Designing an antibody Fv against a salmonid immunoglobulin-domain protein

A tyrosine, the only aromatic residue at the site, lies on a strand among charged side chains and beside a leucine-rich loop. It belongs to the target, an immunoglobulin subtype domain-containing protein from Salmonidae. All structures and binding outcomes here are predictions from modeled interfaces, not measurements.

Target sequence: MEAVFGLVLVMLTGVSHATDMVTTCNATHNSSRCSVVLNGTLNLQLMTNASGCELLFKKNLIDGPTLIFSLKRNQVTFRGTSEKRSKFFINNGTLRLTNVERTDSGQYLAEIYDSNGLLLGTRRVQLDIEGK

Starting Fv: VH: QVQLQQSRAELARPGASVKMSCKASGYNFTRYNIQWVKQRPGQALEWIGYIMIRLDETKNNQKFKDKATLTADKSSSTAYMQLSSLTSDDSAVYYCARGRNRFSYWGQGTTLTVSS VL: DIVLTQSPAILSVTPGDSVSLSCRASQSILSDLHWYQQRSHESPRLLITYTNKLASGIPSRFSGNGSGTDFTLNINSVETEDFGMYFCQQDYDHPYTFGGGTKLEIK

Predicted complex (target, then binder):
Amino acid sequence: MEAVFGLVLVMLTGVSHATDMVTTCNATHNSSRCSVVLNGTLNLQLMTNASGCELLFKKNLIDGPTLIFSLKRNQVTFRGTSEKRSKFFINNGTLRLTNVERTDSGQYLAEIYDSNGLLLGTRRVQLDIEGK
Amino acid sequence: QVQLQQSRAELARPGASVKMSCKASGYNFTRYNIQWVKQRPGQALEWIGYIMIRLDETKNNQKFKDKATLTADKSSSTAYMQLSSLTSDDSAVYYCARGRNRFSYWGQGTTLTVSS
Amino acid sequence: DIVLTQSPAILSVTPGDSVSLSCRASQSILSDLHWYQQRSHESPRLLITYTNKLASGIPSRFSGNGSGTDFTLNINSVETEDFGMYFCQQDYDHPYTFGGGTKLEIK
Repeated sequence: MEAVFGLVLVMLTGVSHATDMVTTCNATHNSSRCSVVLNGTLNLQLMTNASGCELLFKKNLIDGPTLIFSLKRNQVTFRGTSEKRSKFFINNGTLRLTNVERTDSGQYLAEIYDSNGLLLGTRRVQLDIEGK
Repeated sequence: QVQLQQSRAELARPGASVKMSCKASGYNFTRYNIQWVKQRPGQALEWIGYIMIRLDETKNNQKFKDKATLTADKSSSTAYMQLSSLTSDDSAVYYCARGRNRFSYWGQGTTLTVSS
Repeated sequence: DIVLTQSPAILSVTPGDSVSLSCRASQSILSDLHWYQQRSHESPRLLITYTNKLASGIPSRFSGNGSGTDFTLNINSVETEDFGMYFCQQDYDHPYTFGGGTKLEIK
């Protein structure tokens, strides 16, 4: 009782504690919009299971789309400055991004293929960063 | 049997535009990407970009951003590449290919000659 | 962009010889390297995927090895149909890039 009540109370009064916040976003649909608090943690689910798939995850920047990570042969490879803050969990198709920064906001595209290059689908994600 | 049949050779003047085609057969055209590649004599192959046919969305090599426009017509199972503002550097053989990251099926190529 | 450097530029051999063609990447590309053959007046043909996996229909006299930055295509007992150009290609990052090629010609 007290632990459950304490959790409810913290949520009502502690909304400004961004570093404690974990946001789970279901992005298994074609288009999704997700909000995550600055310095918080995002769990972005792109697929229910990514095993055996190939995946390209890109961010739209002024200079064009930039590859964030790829999945090939069940091997995840990250690029760029977010590498240290990022993990991808193949078995539930989820990207975890910790210590979210203002510059993480924007539009993302996942391209999902089978091992033979058949396009299975895409995921468009608008990520908004809240708070300060 | 997967086949990619490309349009015939083109002769163009500097400053013109050309649109070449790649007709697919033997597979479901909308389910696979079409890649485009440039080959000049004595030089390395250059990746131009691809089109995701089902979504009508493209990714171009930044080098070709303002040079090549990739499109497709799902009803005729045909992909197109338009090259604009032609110069002599655009003289090459252009290939279409099927694949995401490795190119298993290639068209026979379309030769473009740009001469004054 | 990731630069792929192939050597030698030209390799002159007699049918029956065994040869190795080199491809070096400007940075690690793990095993994300593919090999193509292009005979005169033909389109490229995929030979090897992911460093060492033979593509469908390719004779076993072709093989590949390497990792990271250094890759090799081997042709055991060259046949007359093997003469032509050979290219490596990486898919580690965009833009995809190709090597400059090695011409395998009859001595």

Residues marked heavy or light belong to the binder, and all others to the target. Numbering is sequential along each chain.

1. The first design combines heavy R54->E, heavy N101->E and light D91->Q. Heavy R54 grazes target L119 and L120, heavy N101 grazes E54 and K72, and light D91 holds K72 by a salt bridge and a backbone hydrogen bond. With these mutations applied, predicted binding is greatly reduced. No reliable pose emerges. Losing an acid at K72 and adding one near E54 could both contribute. The starting design remains the running best.

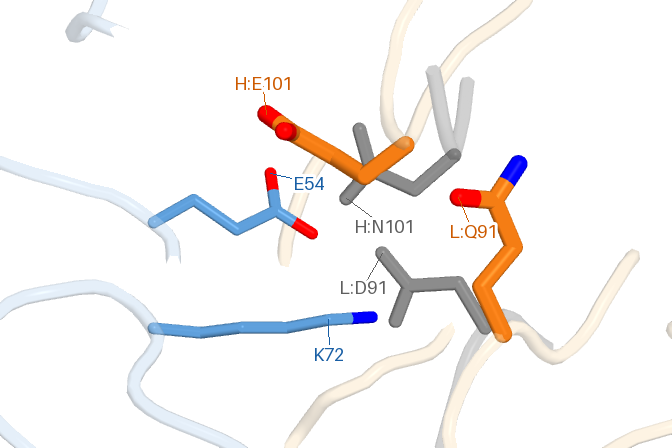
Heavy N101->E and light D91->Q near target E54 and K72, with old side chains gray, new ones orange and target residues blue. Each close-up shows one of several predicted models, with close polar atoms joined by dashes; the description keeps to bonds found in a majority of the models.

2. Heavy R100->L alters a CDR-H3 arginine that lies against target E54, K72 and Y113, pairing with E54 but bringing positive charge close to K72. With this mutation, predicted affinity rises. Leucine still rests on E54 and Y113, heavy N101 gains a hydrogen bond to E54, and light D93 settles against R79. Relief of repulsion from K72 probably outweighs the lost salt bridge. This design becomes the running best.

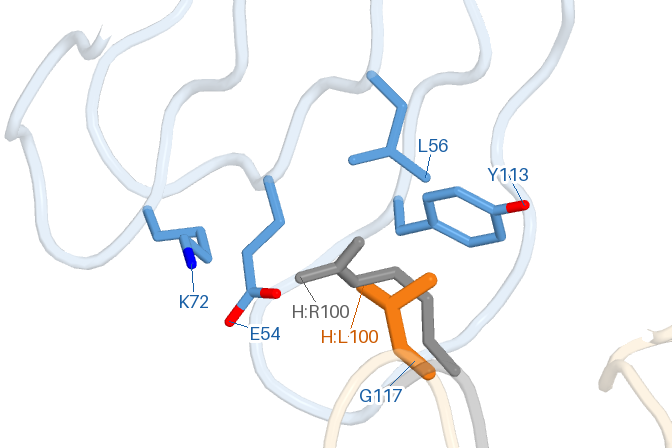
Heavy R100->L among target E54, L56, K72, Y113 and G117.

3. Heavy Y32->P accompanies light D32->K and Y50->T. Heavy Y32 covers target G117 and L118, light D32 forms salt bridges with K72 and R73, and light Y50 leans on R73. These mutations likely make the Fv a far looser binder than the running best. The model cannot place it with confidence. A lysine facing basic residues is an obvious suspect, though both aromatic rings are lost too.

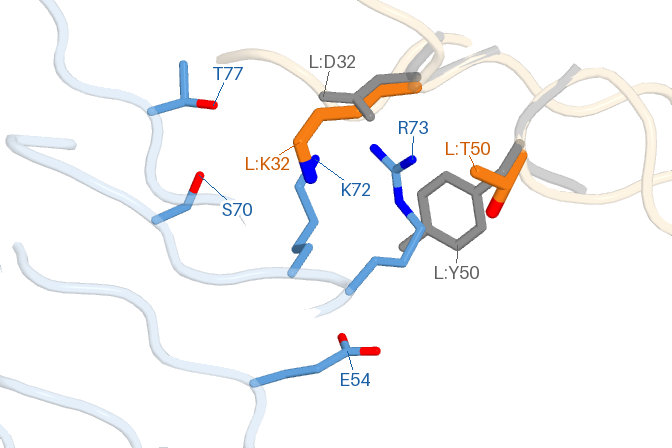
Light D32->K and Y50->T laid onto the earlier pose, near target E54, K72 and R73.

4. Heavy E57->D shortens the acid paired with target R124, heavy L100->R replaces the leucine on E54 and Y113, and light Y96->I changes a residue without steady contact. Compared with the running best, these mutations produce looser predicted binding. Heavy D57 scarcely reaches R124, and light I96 stays clear of the target. The arginine regains both its salt bridge to E54 and its uneasy proximity to K72, while heavy N101 releases E54. This is consistent with design 2, although the shortened acid may share the cost.

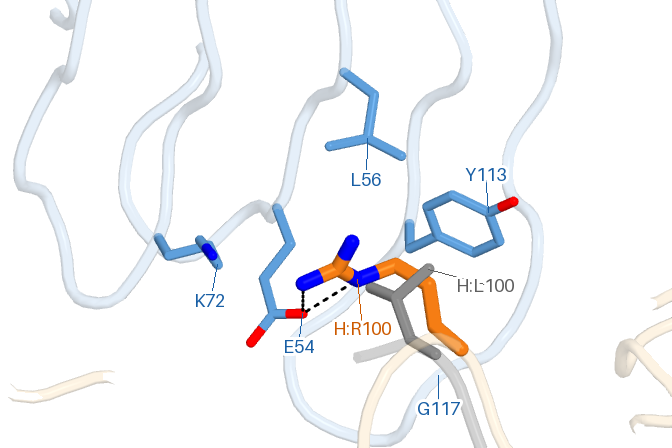
Heavy L100->R among target E54, L56, K72, Y113 and G117.

5. Heavy R31->Y and N33->M join light L30->T. Heavy R31 rests on target L118 and bonds backbone to backbone with L119, heavy N33 packs against and hydrogen-bonds to Y113, and light L30 brushes Q75 and T77. Once these mutations are made, the modeled interaction is severely undermined. Heavy Y31 keeps the arginine's contacts, but heavy M33 only skims Y113, and light T30 only skims R73. Heavy Y50 also loses its hydrogen bond to E111, and light D93 its salt bridge to R79, so the damage appears widely spread.

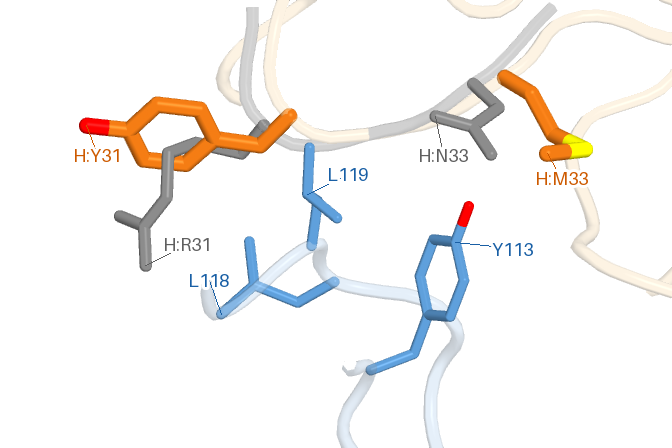
Heavy R31->Y and N33->M beside target Y113, L118 and L119.

6. Heavy R31->I changes the same contact with target L118 and L119, while light Y50->D and H94->E replace residues lying on R73 and grazing L67, respectively. Under these mutations, the predicted interface becomes neither clearly stronger nor weaker. Isoleucine preserves the loop contacts, light D50 forms salt bridges with K72 and R73, and light E94 with K58. Hydrogen bonds lost by heavy N101, heavy R102 and light D91 may cancel those gains. Design 2 stays the running best.

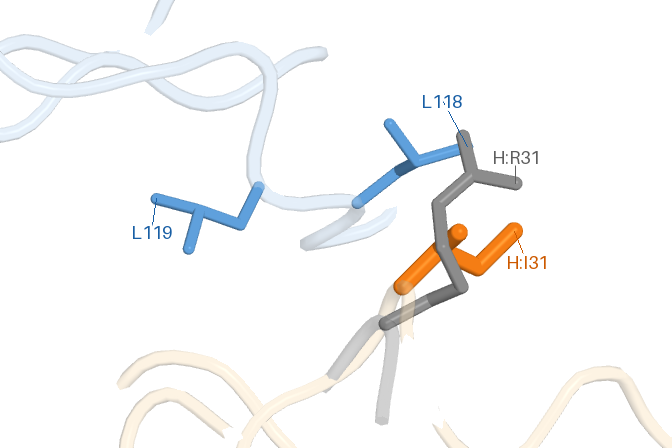
Heavy R31->I beside target L118 and L119.

7. Heavy N33->H and M52->L come with light S31->G. Heavy N33 hydrogen-bonds to target Y113, heavy M52 lies against E111 and L119, and light S31 brushes R73. With these mutations applied, predicted binding is greatly enhanced. Histidine packs against Y113 without the hydrogen bond, heavy L52 only grazes Y113 and L119, and glycine remains marginal. Nearby, heavy R54 settles on L119, heavy L55 on E111, and heavy E57 trades R124 for K58, while heavy Y50 loses its bonds to K58 and E111. CDR-H2 may fit better, but the contacts single out no mutation as the cause. All three carry forward in the new running best.

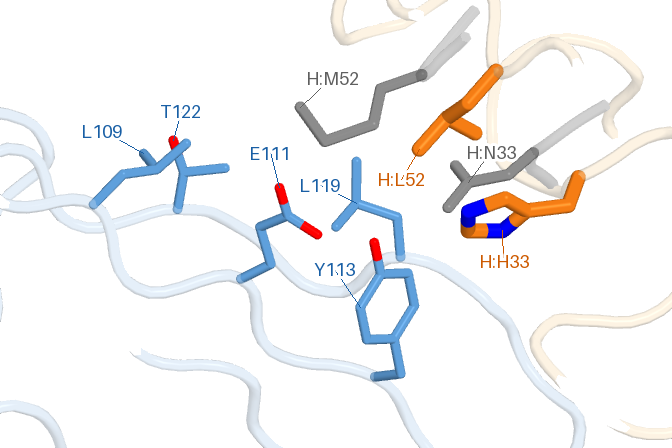
Heavy M52->L and N33->H near target E111, Y113, L119 and T122.

8. This design makes light D32->L, Y50->V and D93->Y. Light D32 pairs with target K72 and R73, and light D93 with R79; light Y50 now hydrogen-bonds to E54 and lies against E54, K72 and R73. With these mutations, predicted affinity falls steeply. No dependable pose is found, plausibly because uncharged replacements leave the target's basic patch short of partners.

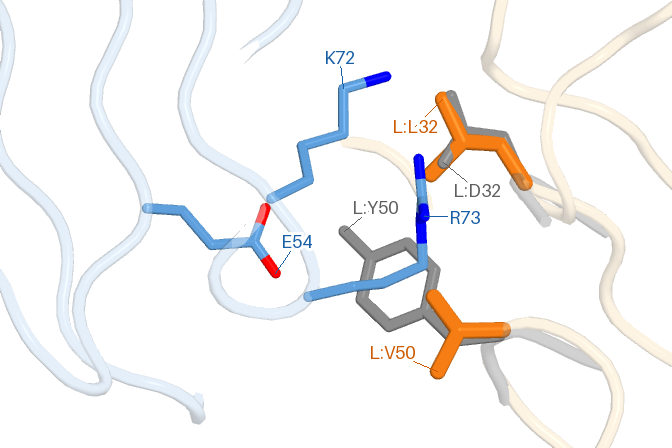
Light Y50->V and D32->L laid onto the earlier pose, near target E54, K72 and R73.

9. Heavy Y32->L and L100->I alter the packing on target G117 and L118 and on E54 and Y113, respectively, while light D91->Q changes an acid holding K72. These mutations are expected to make the Fv a much looser binder than the running best. Its placement is uncertain. Light D91->Q also appears in design 1, which casts suspicion on it without isolating its effect.

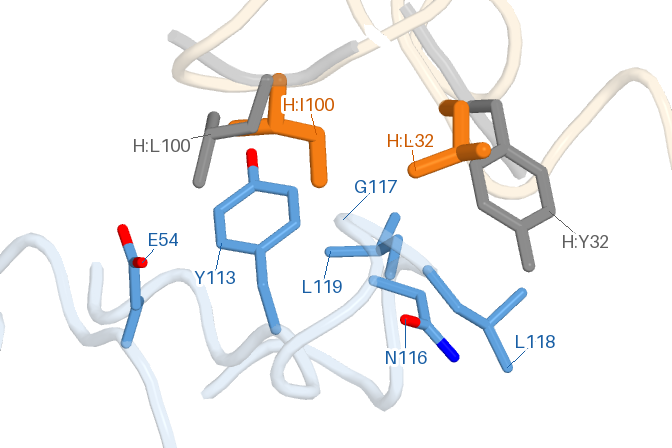
Heavy L100->I and Y32->L laid onto the earlier pose, near target E54, Y113, G117 and L118.

10. Light Y92->H changes a CDR-L3 residue that lies against target R79 and bonds to it through the backbone. Compared with the running best, this mutation produces roughly equivalent predicted binding. The backbone bond survives while the packing goes, suggesting that the tyrosine ring adds little. The tyrosine is retained.

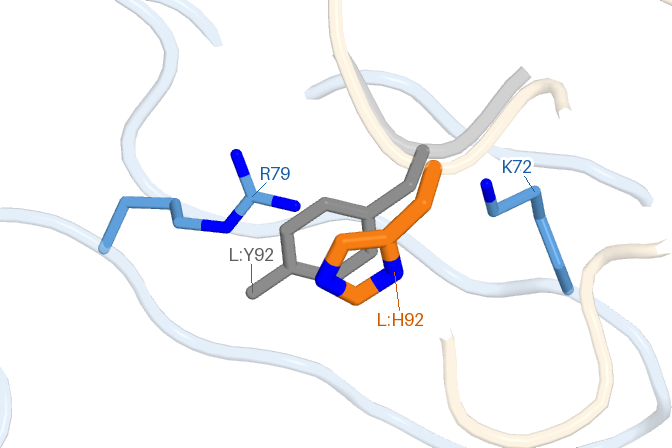
Light Y92->H near target K72 and R79.

11. Heavy L100->V shortens the side chain resting on target E54 and Y113. Once this mutation is made, the predicted interaction is badly undermined. Valine touches Y113 and G117 but no longer E54. Heavy N101 loses its bond to E54, and heavy L55 leaves E111 and L119, although hydrogen bonds form elsewhere. Hydrophobicity alone is evidently insufficient; leucine's reach and shape seem to matter.

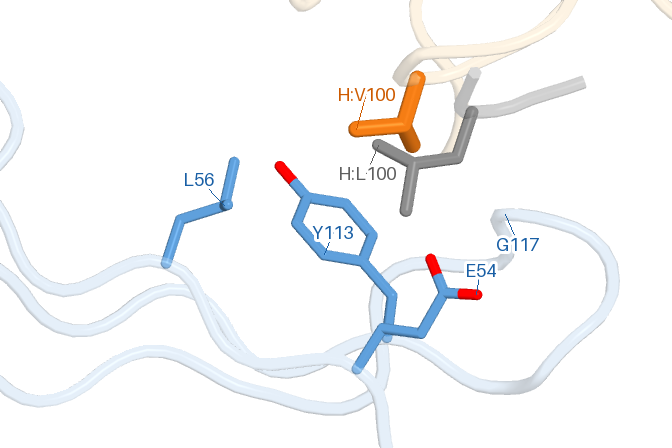
Heavy L100->V among target E54, L56, Y113 and G117.

12. Heavy R54->I and L100->D accompany light Y50->F. Heavy R54 rests on target L119, heavy L100 on E54 and Y113, and light Y50 hydrogen-bonds to E54 beside K72 and R73. Under these mutations, the modeled interface becomes much weaker. The pose shifts, and isoleucine scarcely meets L119. Phenylalanine stays on K72 and R73 but lacks the hydroxyl for E54, while aspartate sets negative charge next to that acid. Poorer complementarity around E54 is a likely contributor.

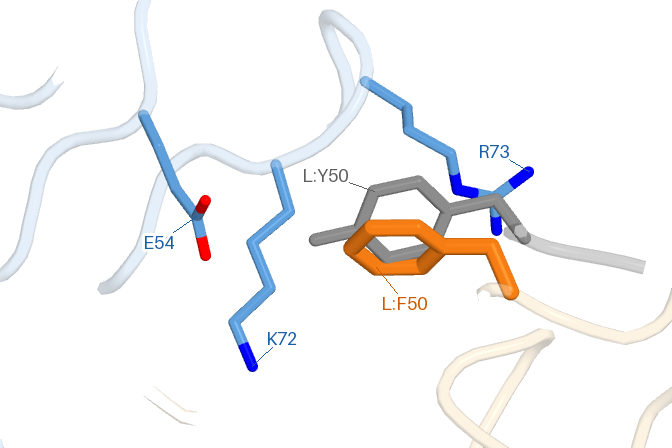
Light Y50->F beside target E54, K72 and R73.

13. Heavy L100->G removes the side chain on target E54 and Y113, light L30->K replaces a contact with T77, and light Y50->I replaces the ring against E54, K72 and R73. With these mutations applied, binding is predicted to be sharply reduced. The model offers no trustworthy pose. Glycine probably leaves a gap, and lysine adds positive charge near an already basic surface.

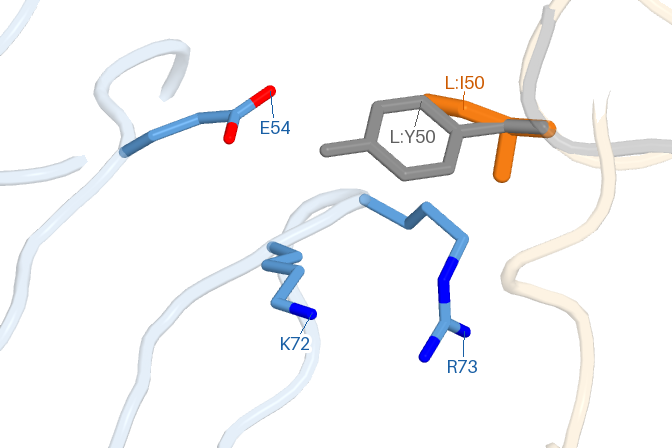
Light Y50->I laid onto the earlier pose, near target E54, K72 and R73.

14. Heavy R31->W and N101->R join light Y92->E. Heavy R31 holds target L118 and L119, heavy N101 hydrogen-bonds to E54, and light Y92 lies against R79. With these mutations, computed affinity falls. Tryptophan covers both leucines and keeps the bond between backbones, and glutamate gains a salt bridge to R79. Heavy R101 pairs with E54 but crowds K72, so the repulsion suspected at heavy position 100 may recur here.

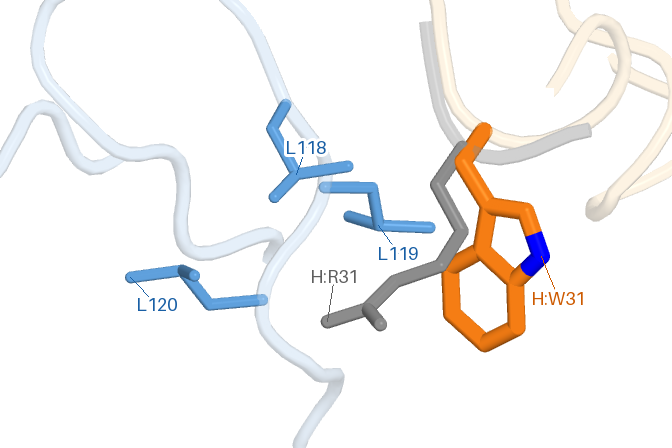
Heavy R31->W beside target L118, L119 and L120.

15. Heavy L100->M comes with light L30->Q and Y50->Q. The old residues touch, in turn, target E54 and Y113; T77; and E54, K72 and R73. These mutations are predicted to make the Fv a looser binder than the running best. Methionine keeps leucine's contacts and reaches L56, and light Q30 hydrogen-bonds to R73 and T77. Light Q50, however, retains only R73, and losing the ring's broad contact may outweigh the additions.

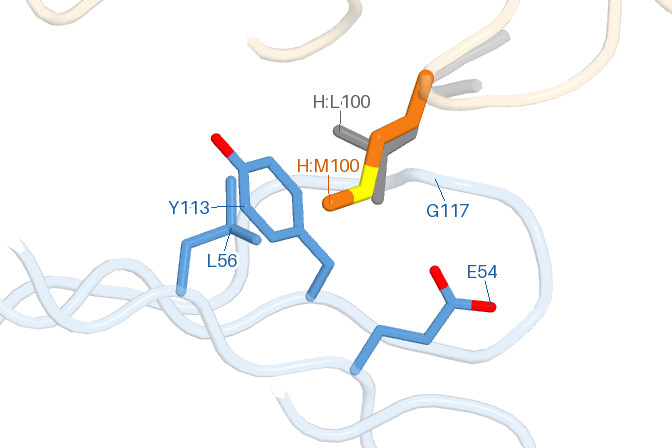
Heavy L100->M among target E54, L56, Y113 and G117.

16. Heavy R31->M, R98->N and L100->F change residues that hold target L118 and L119, graze N116, and rest on E54 and Y113, respectively. Compared with the running best, they produce far looser predicted binding. Methionine maintains the loop contact, while asparagine makes no steady one. Phenylalanine spreads onto L56 and G117, and heavy N101 loses its bond to E54. The ring may be too bulky, or heavy R98 may support CDR-H3 in ways its contacts do not reveal.

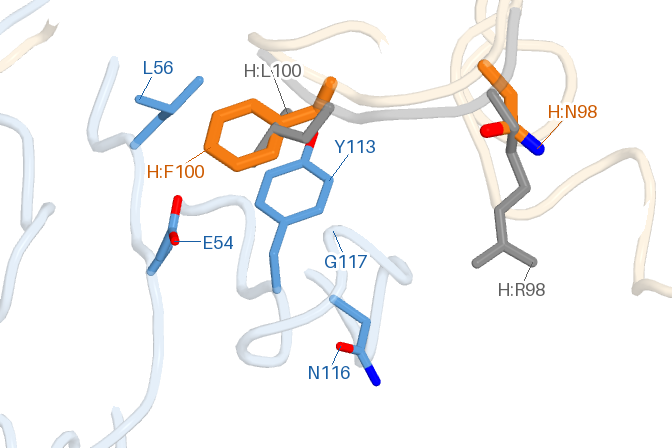
Heavy L100->F and R98->N near target E54, L56, Y113, N116 and G117.

Design 7 is the best overall, carrying heavy N33->H, M52->L and R100->L with light S31->G. Its interface is modeled with confidence, and it is predicted to bind far better than the start.

Final Fv: VH: QVQLQQSRAELARPGASVKMSCKASGYNFTRYHIQWVKQRPGQALEWIGYILIRLDETKNNQKFKDKATLTADKSSSTAYMQLSSLTSDDSAVYYCARGLNRFSYWGQGTTLTVSS VL: DIVLTQSPAILSVTPGDSVSLSCRASQSILGDLHWYQQRSHESPRLLITYTNKLASGIPSRFSGNGSGTDFTLNINSVETEDFGMYFCQQDYDHPYTFGGGTKLEIK

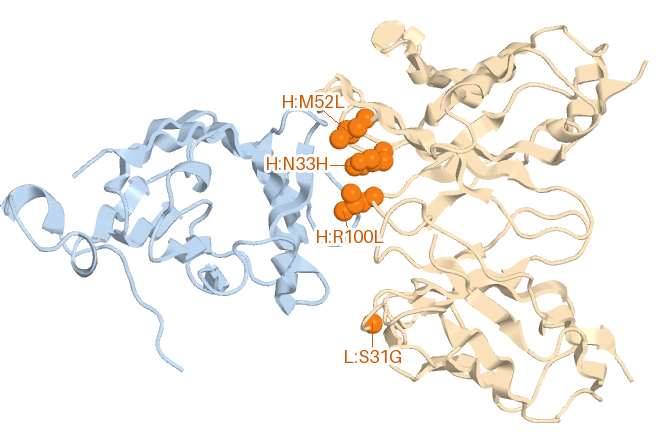
The final complex, with the target pale blue, the binder pale orange and side chains that differ from the start as orange spheres.

The predictions favor a medium-sized, uncharged side chain against target E54 and Y113. Leucine at heavy 100 has the clearest support, outperforming arginine and valine in single comparisons. Around it, the favored arrangement has heavy H33 on Y113, heavy N101 and light Y50 hydrogen-bonded to E54, and heavy R102 pairing with that acid.

The basic patch appears to want acids: light D32 for K72 and R73, light D91 for K72, and light D93 for R79, though these are tested only in combinations. Heavy E57 likewise pairs with K58. The leucine-rich loop takes packing from heavy R31, Y32, R54 and L55, plus a backbone bond from heavy 31 that survives varied side chains. Light 92 also tolerates histidine.

The models argue against positive charge crowding K72, negative charge beside E54, shortening heavy L100, and stripping acids from the light chain. They also caution against judging a design by its added salt bridges, which repeatedly fail to bring tighter predicted binding.